User: The target is an XRE family transcriptional regulator from an unclassified Mesorhizobium: MQSTDIIDTVNAVLRSTRTRQRELAEFCRVTQGHVSKVLSRKVPPSAGLEADLADWLVKADSTATASGSELEEAMSRLRNAPEEHRMHILHILNNLSALV

The starting binder is a nanobody: QVQLQESGGGLVQAGGSLRLSCAASGRSISGYTVGWFRQAPGKEREFVATVLENLGVTVYADFVKGRFTLSRDNAKNMVYLQMNSLKPEDTAVYYCGAVGRFGGGFYANKADYWGQGTQVTVSS

Structure prediction before any mutation:
Amino acid sequence: MQSTDIIDTVNAVLRSTRTRQRELAEFCRVTQGHVSKVLSRKVPPSAGLEADLADWLVKADSTATASGSELEEAMSRLRNAPEEHRMHILHILNNLSALV
Amino acid sequence: QVQLQESGGGLVQAGGSLRLSCAASGRSISGYTVGWFRQAPGKEREFVATVLENLGVTVYADFVKGRFTLSRDNAKNMVYLQMNSLKPEDTAVYYCGAVGRFGGGFYANKADYWGQGTQVTVSS
């Protein structure tokens, strides 16, 4: 397990996902030029930009388990549902599982 | 509902250490991304650290520079932040936040659930 700073991590994830810096800039609502300077360490990220980069990484982490994990994602959300709805949720899940 | 409660803050001299704890209750945090954030007076809340379990990396804000270590104990429903080599600019209220995969928040600094915060004060 690697402990890395956020700039190094963002650069690595952009490369592995082949994501353009323009797309990251749009997510963070800054110019591509500003993102480029931050990712090359010419300027430090503001607190706001750093928070957006962290959110982008969280989203990228979630999609790293795309296929089977979409079902697990849905189950996790249902597991976190309010307890007063538990019986309804279980009933719905049982009905859905009967389709397979 | 997840309820988060931070503890472990206090007054410490520069160069010192503190260990912050984030206790979760109500539900397990195993399905959430949990992170640490901080906010100094007059400033916006900023990212400190989180773990990205699928990518297999613990991520720290640029200012941390190896001084902090995040760890997680899912069995105890706890997240920790070990802070070493503290500086006066680390003075802030520290929050833990949790984001579900389909939760309402899209930003780590605007997580679905926040704790009430714990004050860290670093004197020179």

Where do they meet?

Advisor: Binder T58 and Y60 pair backbones with the target's N-terminal strand. CDR2 also covers target L57, V58 and D61, while CDR3 reaches target D55. Numbering is sequential along each chain, not by an antibody scheme. All structures and binding effects here are computed, not measured.

User: The template, our best design so far, has N54 hydrogen-bonding to target D61 and V59 against target I6, T9 and L57. Would N54→Y with V59→L be a step backward?

Advisor: Yes, predicted binding worsens. Y54 loses the bond to D61's backbone, L59 keeps only L57, and binder Y60 loses its strand pairing. Leucine may crowd that strand, though neither mutation is isolated.

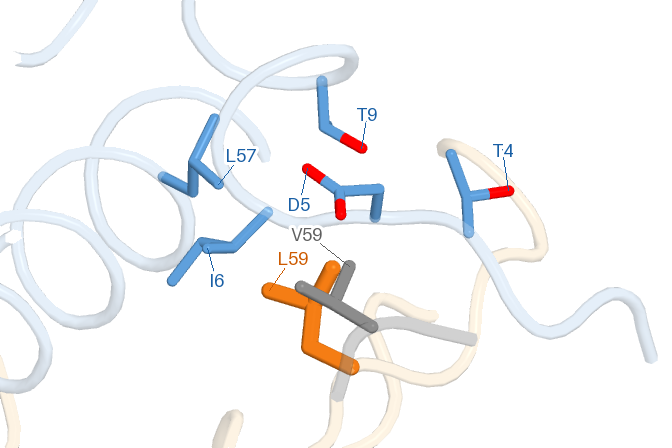
V59→L near target I6, T9 and L57, with the old side chain gray, the new orange and the target blue. These views use one predicted model apiece and draw its polar contacts as dashes; the text counts only contacts that most of the models share.

User: Might V59→H, at that same patch, with F102→Q, which has no steady partner beforehand, be expected to bind more poorly?

Advisor: Yes, far poorer binding is expected. No reliable pose emerges; perhaps polar histidine suits this largely hydrophobic patch badly.

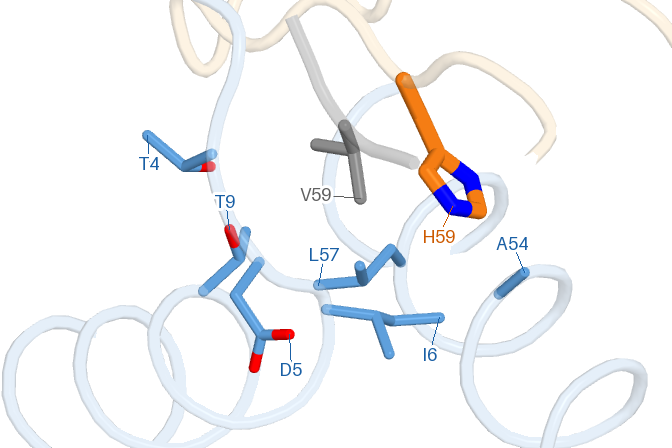
V59→H near target I6, T9 and L57.

User: Binder R27 has no steady partner, and F106 grazes target D55. Does R27→K with F106→Y compromise binding?

Advisor: No, it's a predicted improvement and becomes the template. Y106 rests on target F27, D55 and K59, and binder G104's backbone bonds to target S62. K27 stays uninvolved, so tyrosine's packing is the likelier, though unproven, cause.

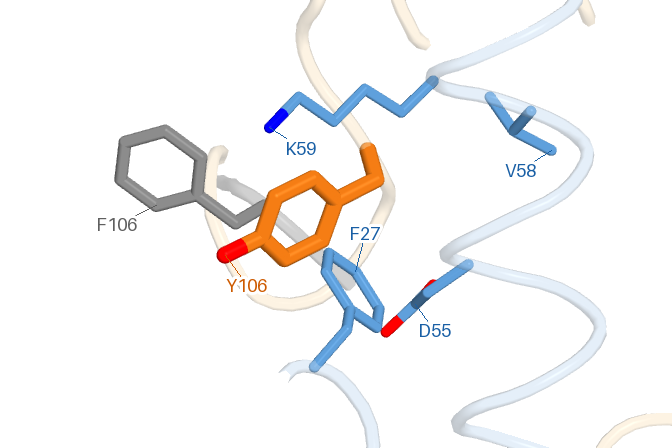
F106→Y near target F27, D55 and K59.

User: Binder N54 bonds to target D61; Y107 touches target D55 and V58. Following N54→S and Y107→R, how does binding compare?

Advisor: It is predicted to be worse. R107 forms a salt bridge with target D52, but S54 trades the bond to D61's backbone for one to target T65, and binder Y106 loses packing. The losses may outweigh the gains.

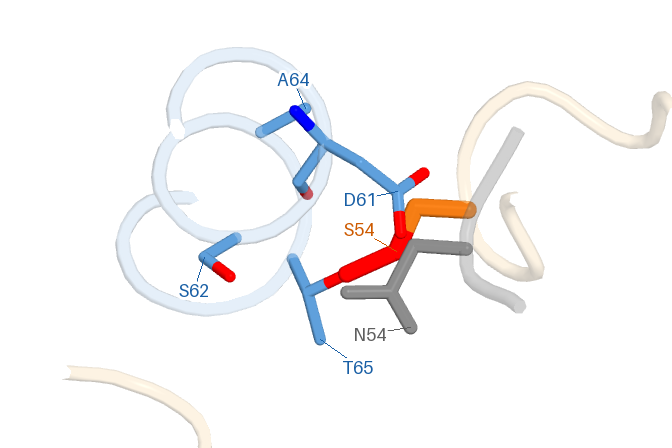
N54→S near target D61 and T65.

User: Consider N54→Y, again at target D61, with R101→L, whose arginine skims target D61 and S62. Do they raise, lower or preserve binding?

Advisor: They lower it sharply in the prediction. Y54 again lacks the bond to D61's backbone, while L101 only grazes S62. Removing positive charge near an acidic surface may add to the cost.

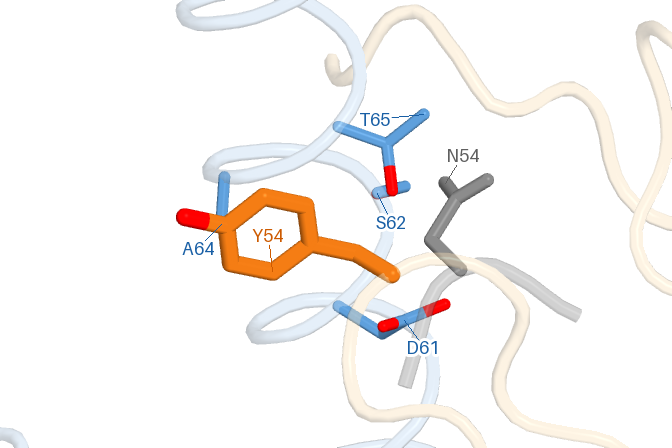
N54→Y near target D61, A64 and T65.

User: Binder L55 lies against target D61 and A64; F102 brushes target S62. Gain, loss or no change from L55→I with F102→L?

Advisor: A predicted loss. L102 reaches target T65 and A66, but I55 leaves A64 and binder G104 loses its S62 bond, suggesting that the loops fit less well.

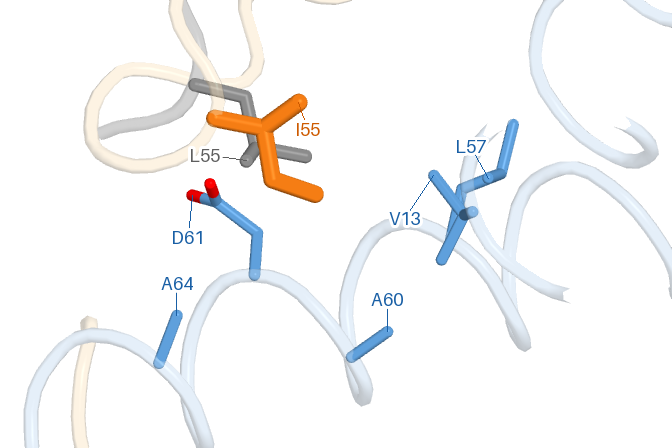
L55→I near target D61 and A64.

User: Binder G103 grazes target S62, and G104 bonds to it. Would G103→Q with G104→W be a step backward?

Advisor: Yes, modelled binding worsens greatly. Neither new residue holds a contact, and binder Y106 leaves target F27 and K59. The loop may need glycine's small size or flexibility.

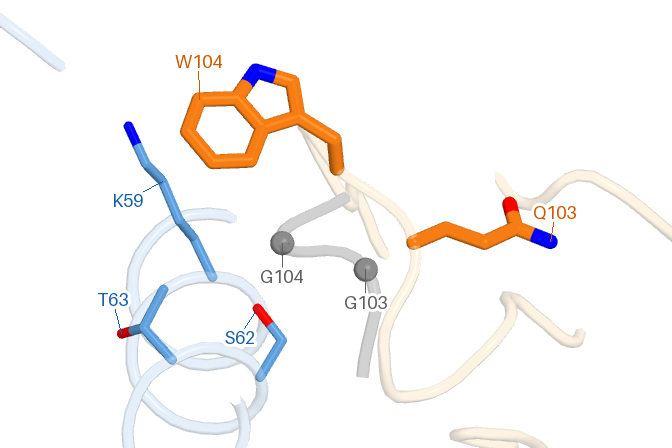
G103→Q and G104→W near target K59, S62 and T63.

User: Binder A108 hardly reaches target D55, and N109 has no steady partner. Might A108→L with N109→S bind more poorly?

Advisor: No, it is expected to bind better, and both mutations join the template. Both backbones and the serine hydroxyl bond to D55, while L108 covers target V58. Surrounding the carboxylate with donors beside a hydrophobic contact plausibly helps.

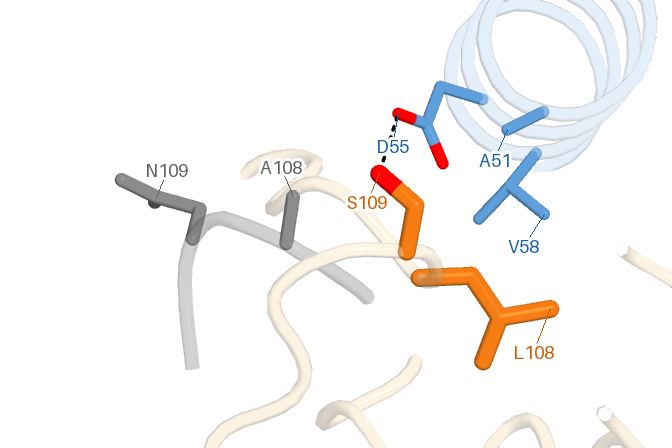
A108→L and N109→S near target D55 and V58, with the old binder overlaid on the new pose.

User: Binder V59 touches target I6, T9 and L57; S109 bonds to target D55. Does V59→A with S109→T compromise binding?

Advisor: Yes, according to the prediction. T109 keeps the D55 bonds, but A59 loses L57, and pairing with target Q2 disappears. Alanine is probably too small here.

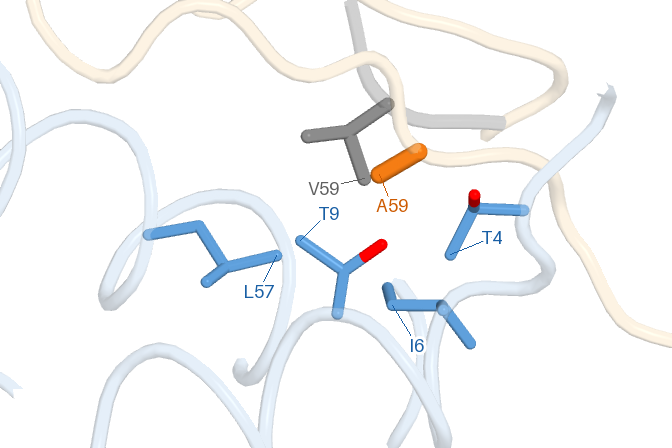
V59→A near target I6, T9 and L57.

User: Binder Y107 rests on target F27 and D55, and L108 on target V58. Following Y107→F and L108→A, how does binding compare?

Advisor: It is computed to be worse than the template's. A108 touches target A51 instead, and F107 shifts onto V58, perhaps an incomplete substitute for leucine.

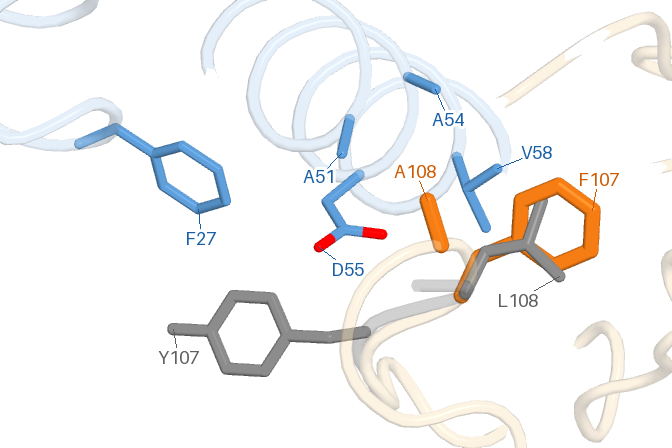
Y107→F and L108→A near target F27, D55 and V58.

User: Consider R101→Y with L108→I, where arginine grazes target S62 and leucine covers target V58. Do they raise, lower or preserve binding?

Advisor: They roughly preserve predicted binding, so the template stays. Y101 has no steady partner, and I108 touches target A54 and V58, suggesting that either bulky aliphatic residue serves.

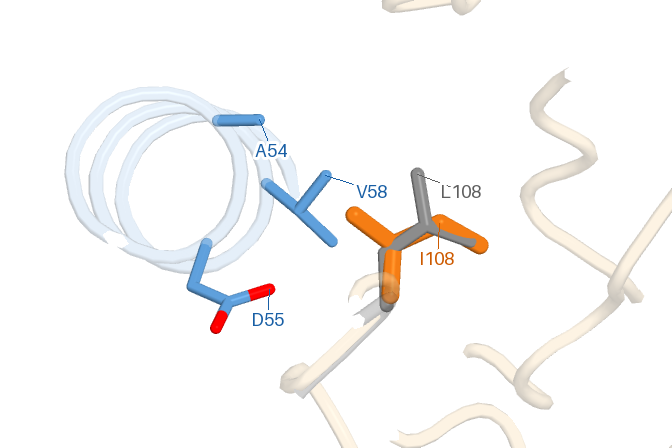
L108→I near target A54, D55 and V58.

User: Binder L55 touches target D61 and A64; S109 bonds to target D55. Gain, loss or no change from L55→F with S109→M?

Advisor: A large predicted loss. F55 adds target V13 and A60, but M109 lacks the side-chain bond to D55. The missing hydroxyl or the added bulk could be responsible.

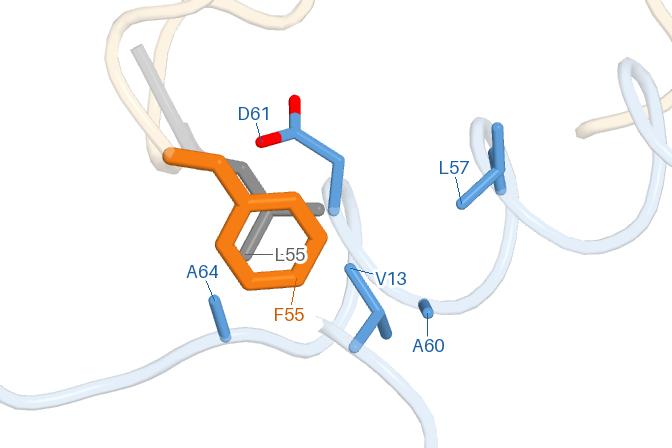
L55→F near target V13, A60, D61 and A64.

User: Binder N54 and L55 both hold target D61. Would N54→G with L55→R be a step backward?

Advisor: Yes, predicted binding worsens. R55 gains a salt bridge to D61, but G54 keeps only its backbone bond. Losing asparagine's contacts may cost more than the bridge returns.

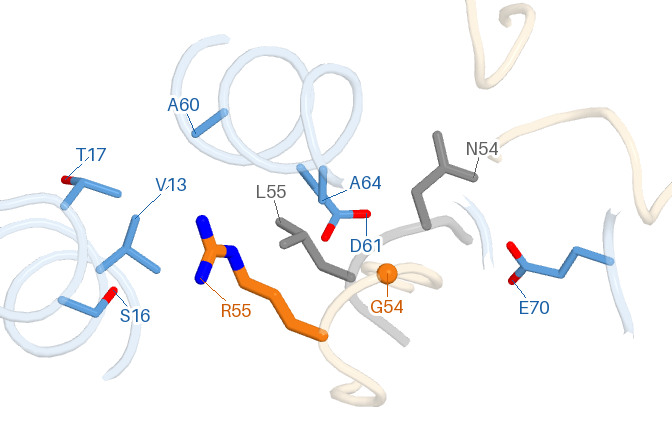
N54→G and L55→R near target V13, D61 and A64.

User: Binder L52 sits on target L57, V58 and D61, and Y107 on target F27 and D55. Might L52→I with Y107→H bind more poorly?

Advisor: Yes, much poorer binding is expected. I52 loses V58, H107 loses D55, and binder L55 leaves D61. Isoleucine's branch near the backbone may displace CDR2, though histidine could share the blame.

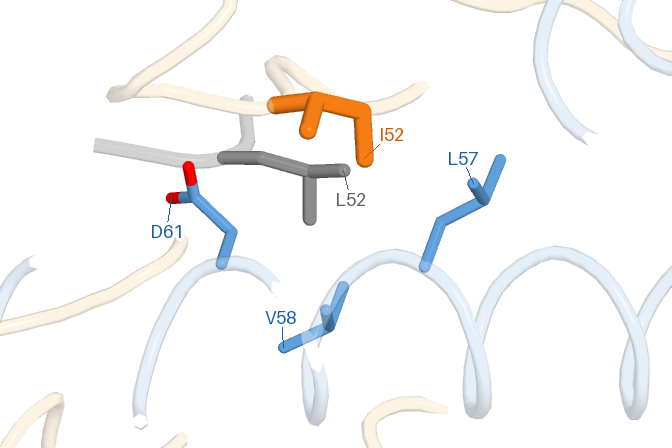
L52→I near target L57, V58 and D61.

User: With N54 still on target D61 and Y107 on target F27 and D55, does N54→R plus Y107→R compromise binding?

Advisor: No, it's a predicted improvement and the new template. R54 keeps D61, bonds to the backbones of target S62 and A64, and forms a salt bridge with target E70. R107 keeps its packing and bridges to target D52 and D55. Long, positive side chains seem to suit these acidic patches. Y107→R also appears in the poorer N54→S variant, so its companion or the changed template probably matters.

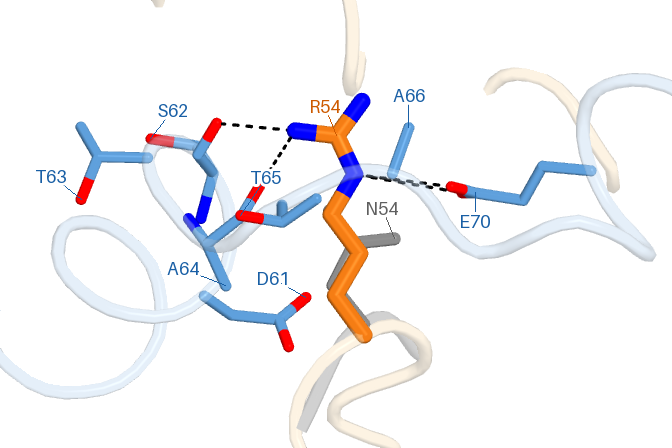
N54→R near target D61, S62, A64 and E70.

User: Binder L52 touches target L57, V58 and D61; L55 also holds D61. Following L52→Y and L55→H, how does binding compare?

Advisor: It is predicted to be far worse. With no dependable pose, contacts cannot explain why, but the rings may not fit where the leucines do.

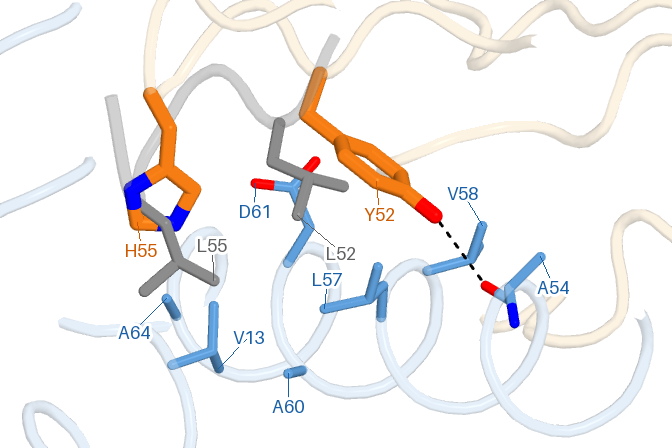
L52→Y and L55→H near target L57, V58 and D61.

User: Which design is best overall?

Advisor: The one carrying R27→K, N54→R, F106→Y, Y107→R, A108→L and N109→S, predicted to bind far better than the start, with a confident interface: QVQLQESGGGLVQAGGSLRLSCAASGKSISGYTVGWFRQAPGKEREFVATVLERLGVTVYADFVKGRFTLSRDNAKNMVYLQMNSLKPEDTAVYYCGAVGRFGGGYRLSKADYWGQGTQVTVSS

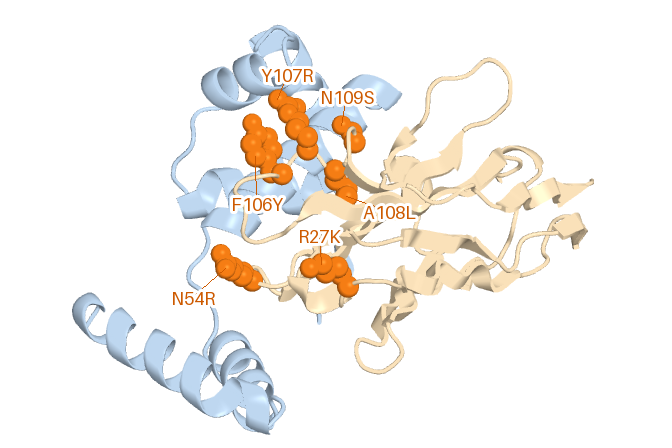
The final complex, with the target pale blue, the binder pale orange and the mutated side chains as orange spheres.

User: What does this target want from a binder?

Advisor: The predictions favor backbone pairing through binder T58 and Y60, supported by valine at 59 and leucines at 52 and 55. They favor arginines at binder 54 and 107 facing the target's acids, tyrosine at 106, leucine or isoleucine at 108 against target V58, and a small hydroxyl side chain at 109 for target D55.

They disfavor resizing binder V59, replacing those CDR2 leucines, or enlarging the glycines at 103 and 104. Since the mutations come in pairs, each single-position preference remains an inference.